# A minibinder on the surface of lumazine synthase

The surface covered in this study belongs to 6,7-dimethyl-8-ribityllumazine synthase, an enzyme of riboflavin biosynthesis. It comprises parts of two helices and a neighbouring strand, and presents both nonpolar and charged side chains. Its partner was a helical minibinder of 66 residues.

Target sequence: MRFAIVRSRFNAPITQALLDGARRGFADAKIESDLVDDYEVPGAFELPVAALWLAQTKKYNAIVCLGCVVRGQTPHFEYVAREAARGIADVALRTGTPVMFGVLTTDTLEQAQARADAAGASASSHAEAQTRSNKGYEAAQSAVDMALLRRKFDI

Starting binder: NLFLLLVNMMSQMKKFMDFDDDDDFLEFIYELAKDIYKAQGIKKTDEELRKLAQEIFDSAKERNGY

All structures and changes in binding described here were computed, and none was measured. Each mutant was built from the parent sequence, meaning the best design up to that point, and compared with it. Mutations are always in the binder, and every residue numbered above 66 belongs to the target.

## Q12A/F16K

In the starting binder, Q12 on the first helix donated or accepted a hydrogen bond at target S142. F16 lay against the target's F101–L104 stretch and K135, and formed a main-chain hydrogen bond with T105. Predicted affinity decreased when both were replaced, and the mutant could not be placed reliably on the target. Alanine has no side-chain hydrogen bonding, and lysine brought charge to a largely nonpolar patch, so either could have been responsible.

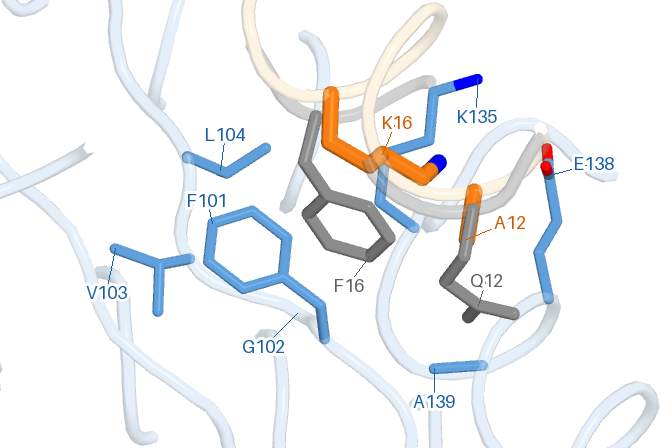
F16K and Q12A, laid onto the parent's pose near target F101–L104 and K135, with old side chains gray, new ones orange and target residues blue. Dashes in these pictures mark polar contacts in a single prediction; the description keeps to bonds found in a majority of the models.

## M9Y/F16R

Binder M9 rested on target A89. It became tyrosine, while arginine replaced the F16 ring beside target F101. The result was a predicted loss, with no dependable binding geometry. Tyrosine may have been too bulky, and arginine would have faced the like charge of target K135.

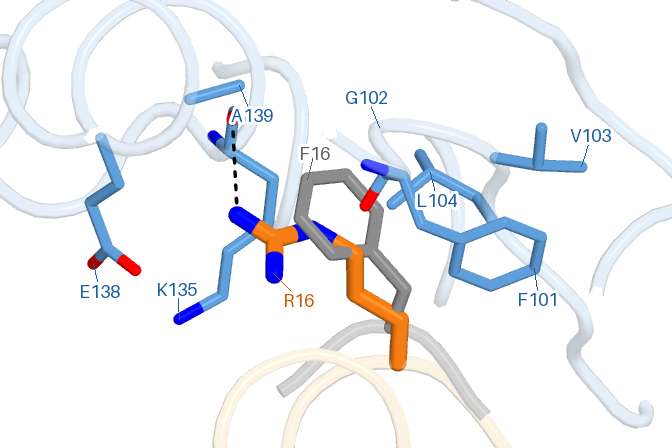
F16R beside target F101–L104, K135, E138 and A139.

## M13Y/F16K

Binder M13 touched target A85 and F101, the latter shared with F16. Pairing tyrosine at 13 with lysine at 16 lowered predicted affinity and left the pose uncertain. F16K had already appeared in a predicted loss, so this mutant said little about tyrosine itself.

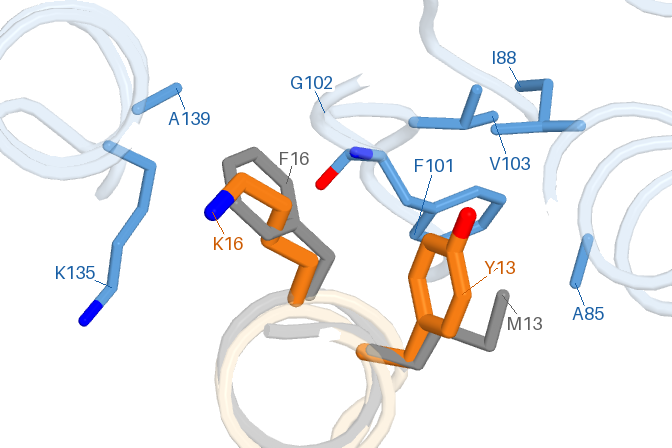
F16K and M13Y, laid onto the parent's pose near target A85, I88, F101 and K135.

## Q12I/K15F

These mutations made two polar positions on the first helix hydrophobic: Q12, bonded to target S142, and K15, which only grazed target K135 and E138. Predicted affinity fell, and no convincing complex emerged. Isoleucine could not preserve the hydrogen bond, and phenylalanine may have been poorly suited to charged neighbours.

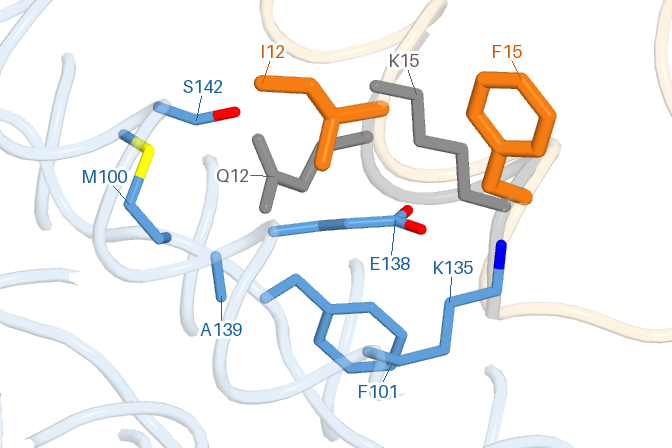
Q12I and K15F near target M100, F101, K135, E138 and S142.

## Q12L/D35A

Q12 was hydrogen-bonded to target S142, and D35, on the binder's second helix, formed a salt bridge with target R86. Their replacement gave a predicted loss and an ill-defined pose. Both polar contacts had been removed at once, so their contributions could not be separated.

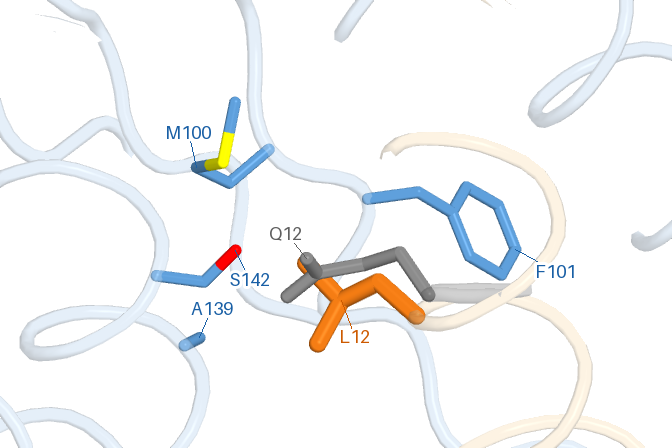
Q12L near target M100, F101, A139 and S142.

## K15W/F16E

Tryptophan replaced K15, which brushed target K135 and E138, and glutamate replaced F16, which covered target F101–L104. Predicted affinity decreased, again without a trustworthy pose. Charges of both signs at position 16 had now accompanied predicted losses, suggesting that the missing ring mattered more than the sign of the charge.

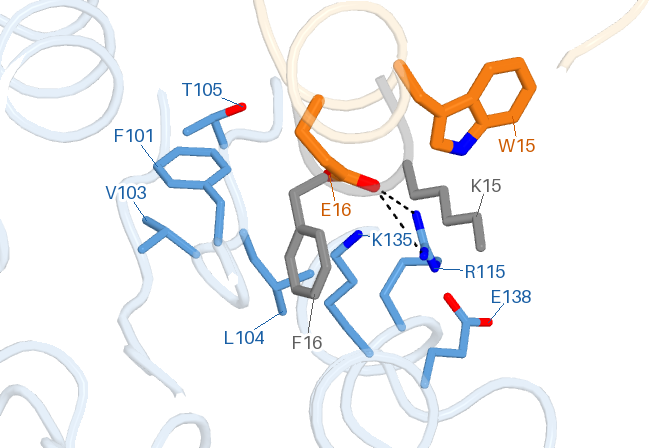
F16E and K15W near target F101, V103, L104, K135 and E138.

## L6M/M17Y

L6, on the first helix, had no persistent contact with the target. M17, in the loop after that helix, touched target A81, R82 and F101. This mutant produced a large predicted gain and became the parent sequence.

M6 reached target L93, and Y17 added A85 to the partners of the old methionine. The interface also shifted elsewhere. Binder L4 met F153, L32 met L93, and Q12 bonded to the main chain of F101, while F16 left V103 and both F16 and D18 lost their hydrogen bonds to T105. The broad tyrosine ring and the longer reach of methionine plausibly improved nonpolar packing, although neither was tested alone.

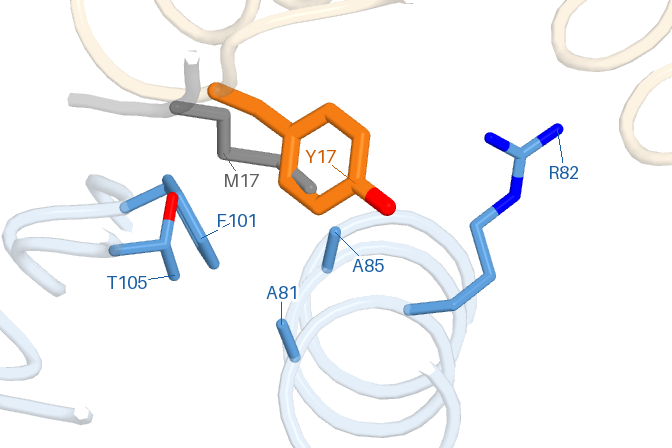
M17Y among target A81, R82, A85, F101 and T105.

## F19W/E31D

Loop residue F19 was only marginally in contact with target R82. E31, on the second helix, held target R86 through a salt bridge and a hydrogen bond from its own main chain. A predicted loss followed their mutation. W19 settled against R82, but D31 scarcely reached R86. Aspartate has the same charge as glutamate with one less methylene group, and the shorter reach may have outweighed the new packing.

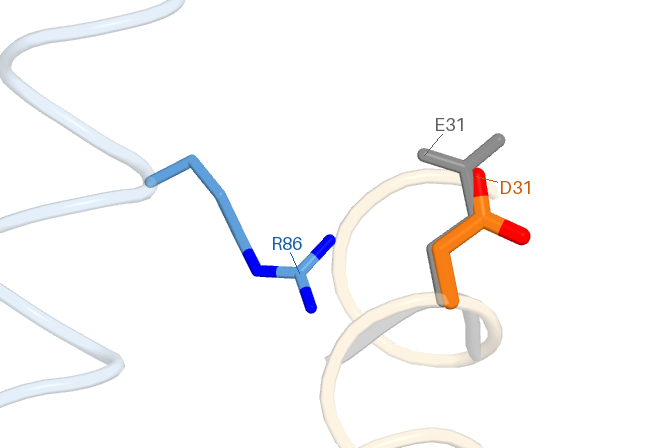
E31D beside target R86.

## N8L/Q12N

On the first helix, N8 lay against target M146, while Q12 touched M100 and bonded to the main chain of F101. With leucine and asparagine in their places, predicted affinity increased, and both mutations were carried forward.

L8 kept the M146 contact, and N12 stayed on M100 without the hydrogen bond. Binder M9 gained P98, and F16 exchanged G102 for E138 and S142. Leucine was probably a better partner for methionine than a polar amide had been. The glutamine's hydrogen bond was evidently dispensable in this combination.

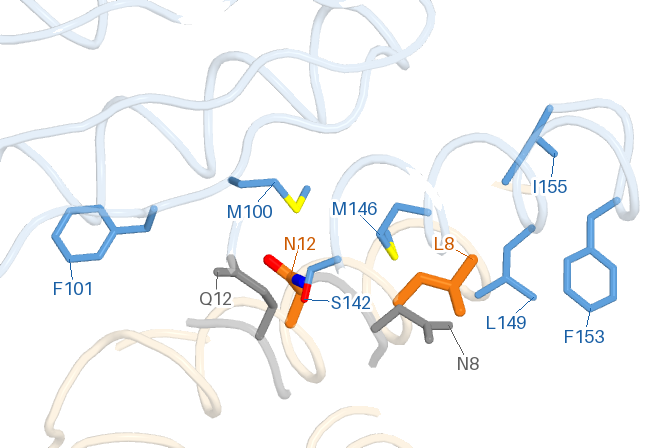
Q12N and N8L near target M100, F101, S142, M146 and L149.

## N12W/D35Y

Large aromatic residues replaced N12, which rested on target M100, and D35, the salt-bridge partner of target R86. Predicted affinity dropped sharply, and the binder's position could not be established. Tryptophan may have crowded a site that had accommodated small amides, while tyrosine removed the charge facing R86.

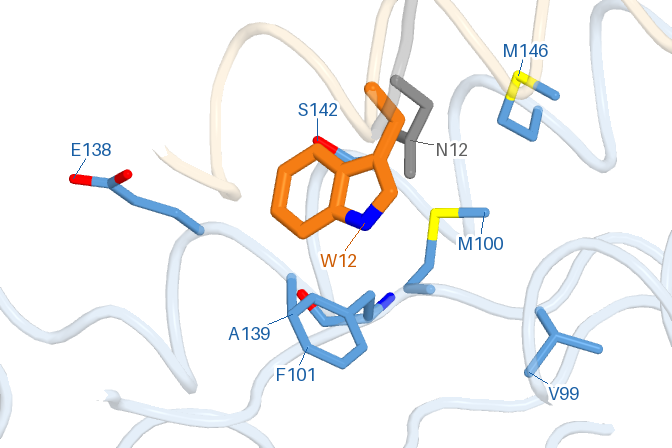
N12W near target V99–F101, S142 and M146.

## M10R/D35A

M10, on the first helix, made only glancing contact with target A89, whereas D35 was paired with R86. The mutant showed a large predicted loss and had no reliable pose. Removing an acid and adding a base could both have disfavoured approach to this arginine-bearing target helix.

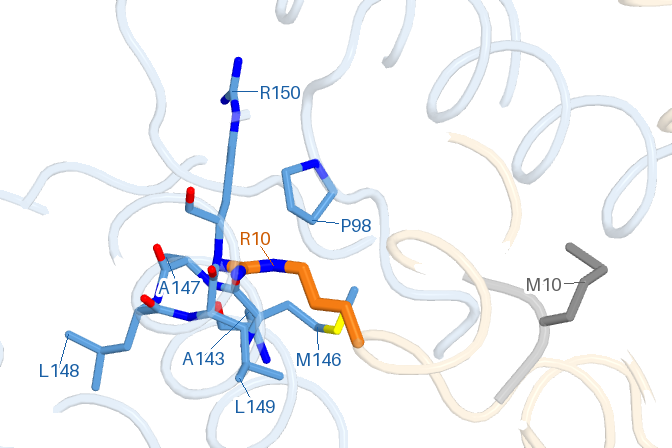
M10R, laid onto the parent's pose, with target P98, A143 and M146–R150.

## K15H/L32E

K15 skimmed target K135, and L32, on the second helix, lay across target A89, D90 and L93. Histidine and glutamate at these positions brought a predicted loss.

H15 barely reached E138, and the main chain of binder F16 gained a hydrogen bond to K135. E32 touched A89 and formed a salt bridge with R86, but it left L93 and sat close to the acidic D90. Repulsion from D90 may have offset the benefit of the new ion pair.

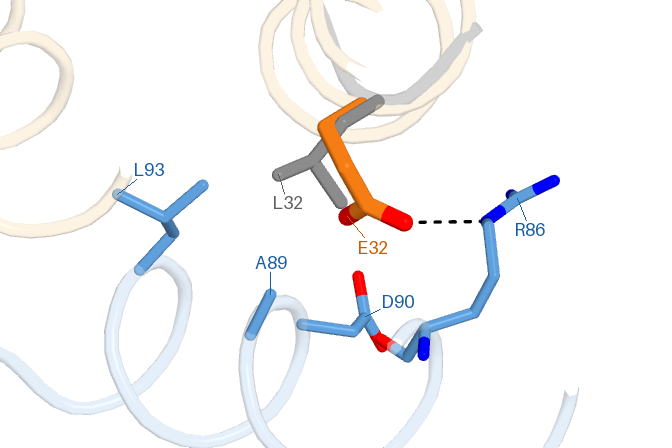
L32E among target R86, A89, D90 and L93.

## M9Q/E31R

In this parent sequence, M9 touched target A92, L93 and P98, and E31 was only loosely associated with R86. Predicted affinity was lower in the mutant. Q9 retained A92 and bonded to the main chain of V99, but gave up L93 and P98. R31 found no lasting partner, and binder F19 moved onto R82. The hydrogen bond probably did not repay the lost nonpolar contact, and arginine at 31 was a poor electrostatic match for R86.

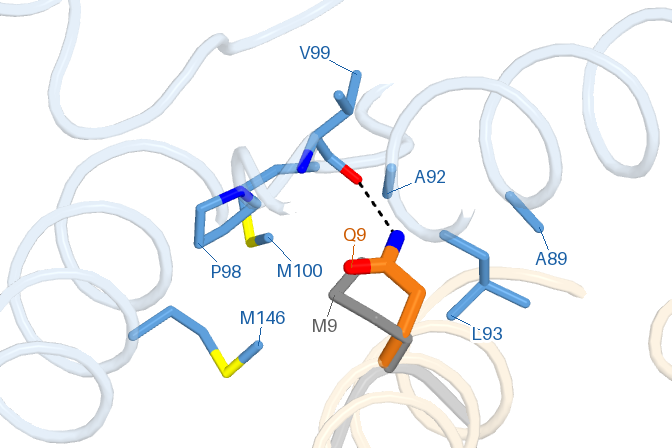
M9Q near target A89, A92, L93, P98 and V99.

## L4R/R63Y

L4, near the binder's N terminus, leaned on target F153. R63, on the third helix, just brushed L149. Predicted affinity was essentially unchanged, and the parent sequence was retained. Both new residues kept the old contacts, and binder L8 also reached F153. These positions seemed to lie at a tolerant rim, where arginine's long side chain could stand in for leucine against an aromatic ring.

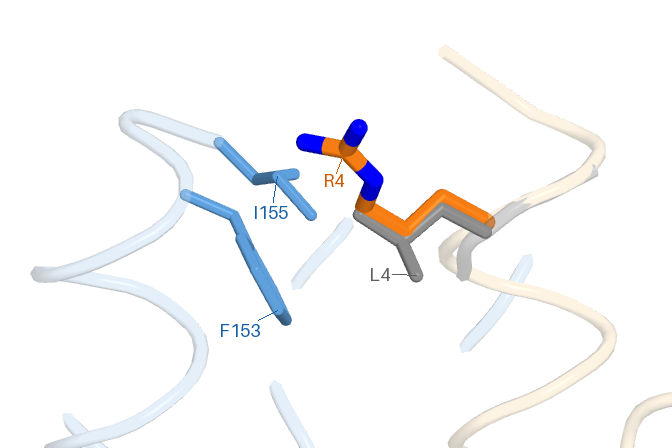
L4R beside target F153 and I155.

## L5Q/F19E

L5, on the first helix, was in contact with target L93, while loop residue F19 lay at the fringe of R82. Making both polar caused a large predicted loss, and no credible pose was found. Disruption of the leucine–leucine contact was a likely cause, although an effect of glutamate on the loop could not be excluded.

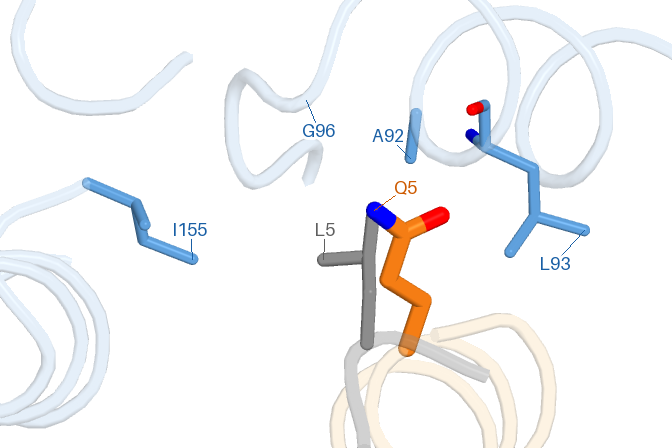
L5Q near target A92, L93, G96 and I155.

## L8D/F28Y

L8 rested on target M146, and F28, on the second helix, spanned target R82, A85, R86 and A89. Predicted affinity decreased greatly, leaving the arrangement of the complex in doubt. Aspartate would be costly to bury against methionine, and the tyrosine hydroxyl may have lacked room or a partner. Either could account for the result.

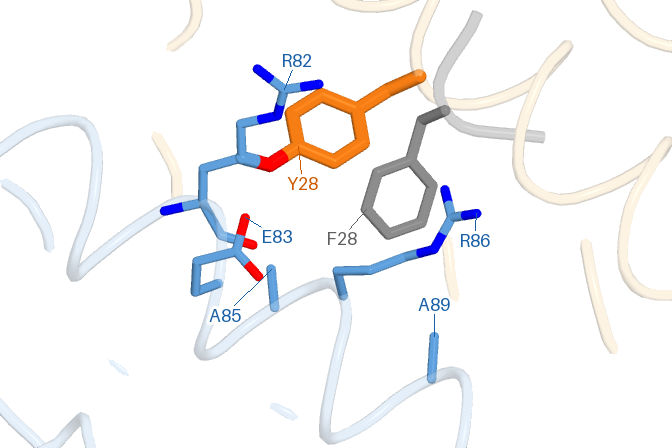
F28Y against target R82, E83, A85, R86 and A89.

## D35T/I36M

These neighbours on the second helix had different roles: D35 paired with target R86, and I36 covered target L93 and R94. Their mutation led to a predicted loss. M36 kept both of isoleucine's partners, but T35 lost the salt bridge and only grazed D90 and R94. The missing charge was the likelier cause, in keeping with the other mutants at position 35.

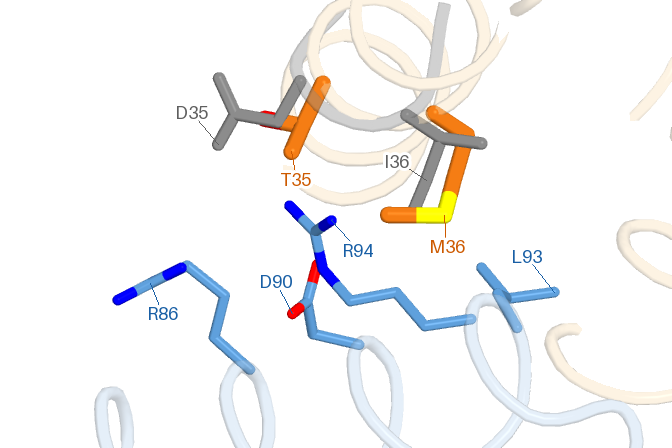
I36M and D35T near target R86, D90, L93 and R94.

## M10I/D18N

Both original residues were peripheral, with M10 just reaching target A89 and loop residue D18 just reaching T105. The predicted loss was large. I10 had no steady contact, and N18 lightly touched R115. Elsewhere, binder M9 lost P98, F16 lost S142 and F28 lost A89, while L8 gained L149 and I36 gained D90. The binder may have been reseated, but these contacts did not readily explain the size of the effect.

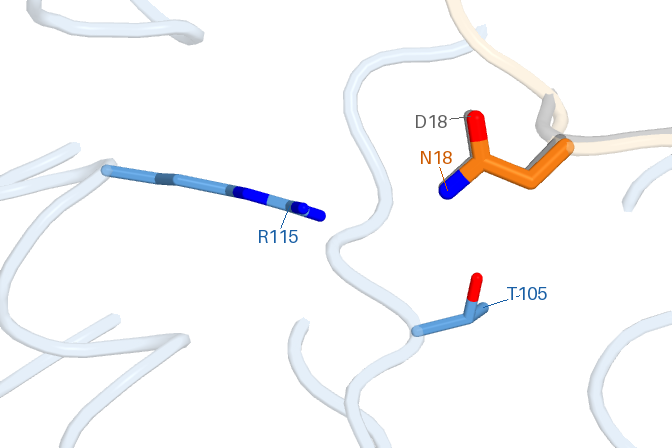
D18N near target T105 and R115.

## M9V/L32N

M9 touched target A92, L93 and P98, and L32 touched target A89, D90 and L93. Valine and asparagine together gave a predicted gain, and this mutant replaced the parent sequence.

V9 fitted against A89, A92 and L93. N32 traded nonpolar packing for hydrogen bonds to the side chain and main chain of R86. Binder E31 also closed on R86, L8 reached L149, and the main chain of F16 bonded to K135. Compact valine plausibly suited the alanine-rich surface, while asparagine, unlike glutamate, could engage R86 without repelling D90. Their separate contributions remained unknown.

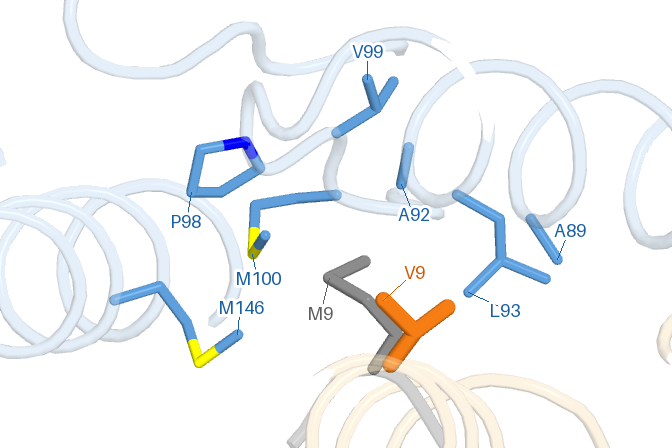
M9V near target A89, A92, L93 and P98.

## The resulting binder

The best design carried L6M/N8L/M9V/Q12N/M17Y/L32N. It showed a large predicted gain over the starting binder, and its interface was modelled with confidence.

Final binder: NLFLLMVLVMSNMKKFYDFDDDDDFLEFIYENAKDIYKAQGIKKTDEELRKLAQEIFDSAKERNGY

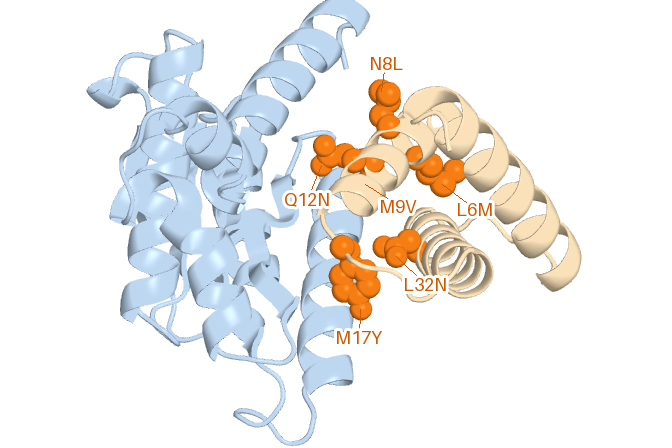
The whole final complex, with the target pale blue, the binder pale orange and the side chains that differ from the start as orange spheres.

## What this surface asks of a binder

The predictions favour nonpolar cover for the target's A85, A89, A92 and L93, supplied by binder L5, M6, V9, M13, F28 and I36. They also favour aromatic rings at binder positions 16 and 17 beside target F101, leucine at 8 toward M146 and L149, and a small amide at 12 over M100.

The target's arginines call for polar partners. In the final model, binder D24 paired with R82, while E31, N32 and D35 gathered around R86. Binder positions 4 and 63 appeared more permissive.

The predictions argue against charge at binder positions 8 and 16, polar residues at 5 and 9, large rings at 9 and 12, an acid at 32 beside target D90, shortening or reversing the acid at 31, and removing the one at 35. Position 10 also deserves caution despite its slight contact. Because all mutations came in pairs, these preferences are inferences, best supported at positions 16 and 35, where different replacements repeatedly accompanied predicted losses.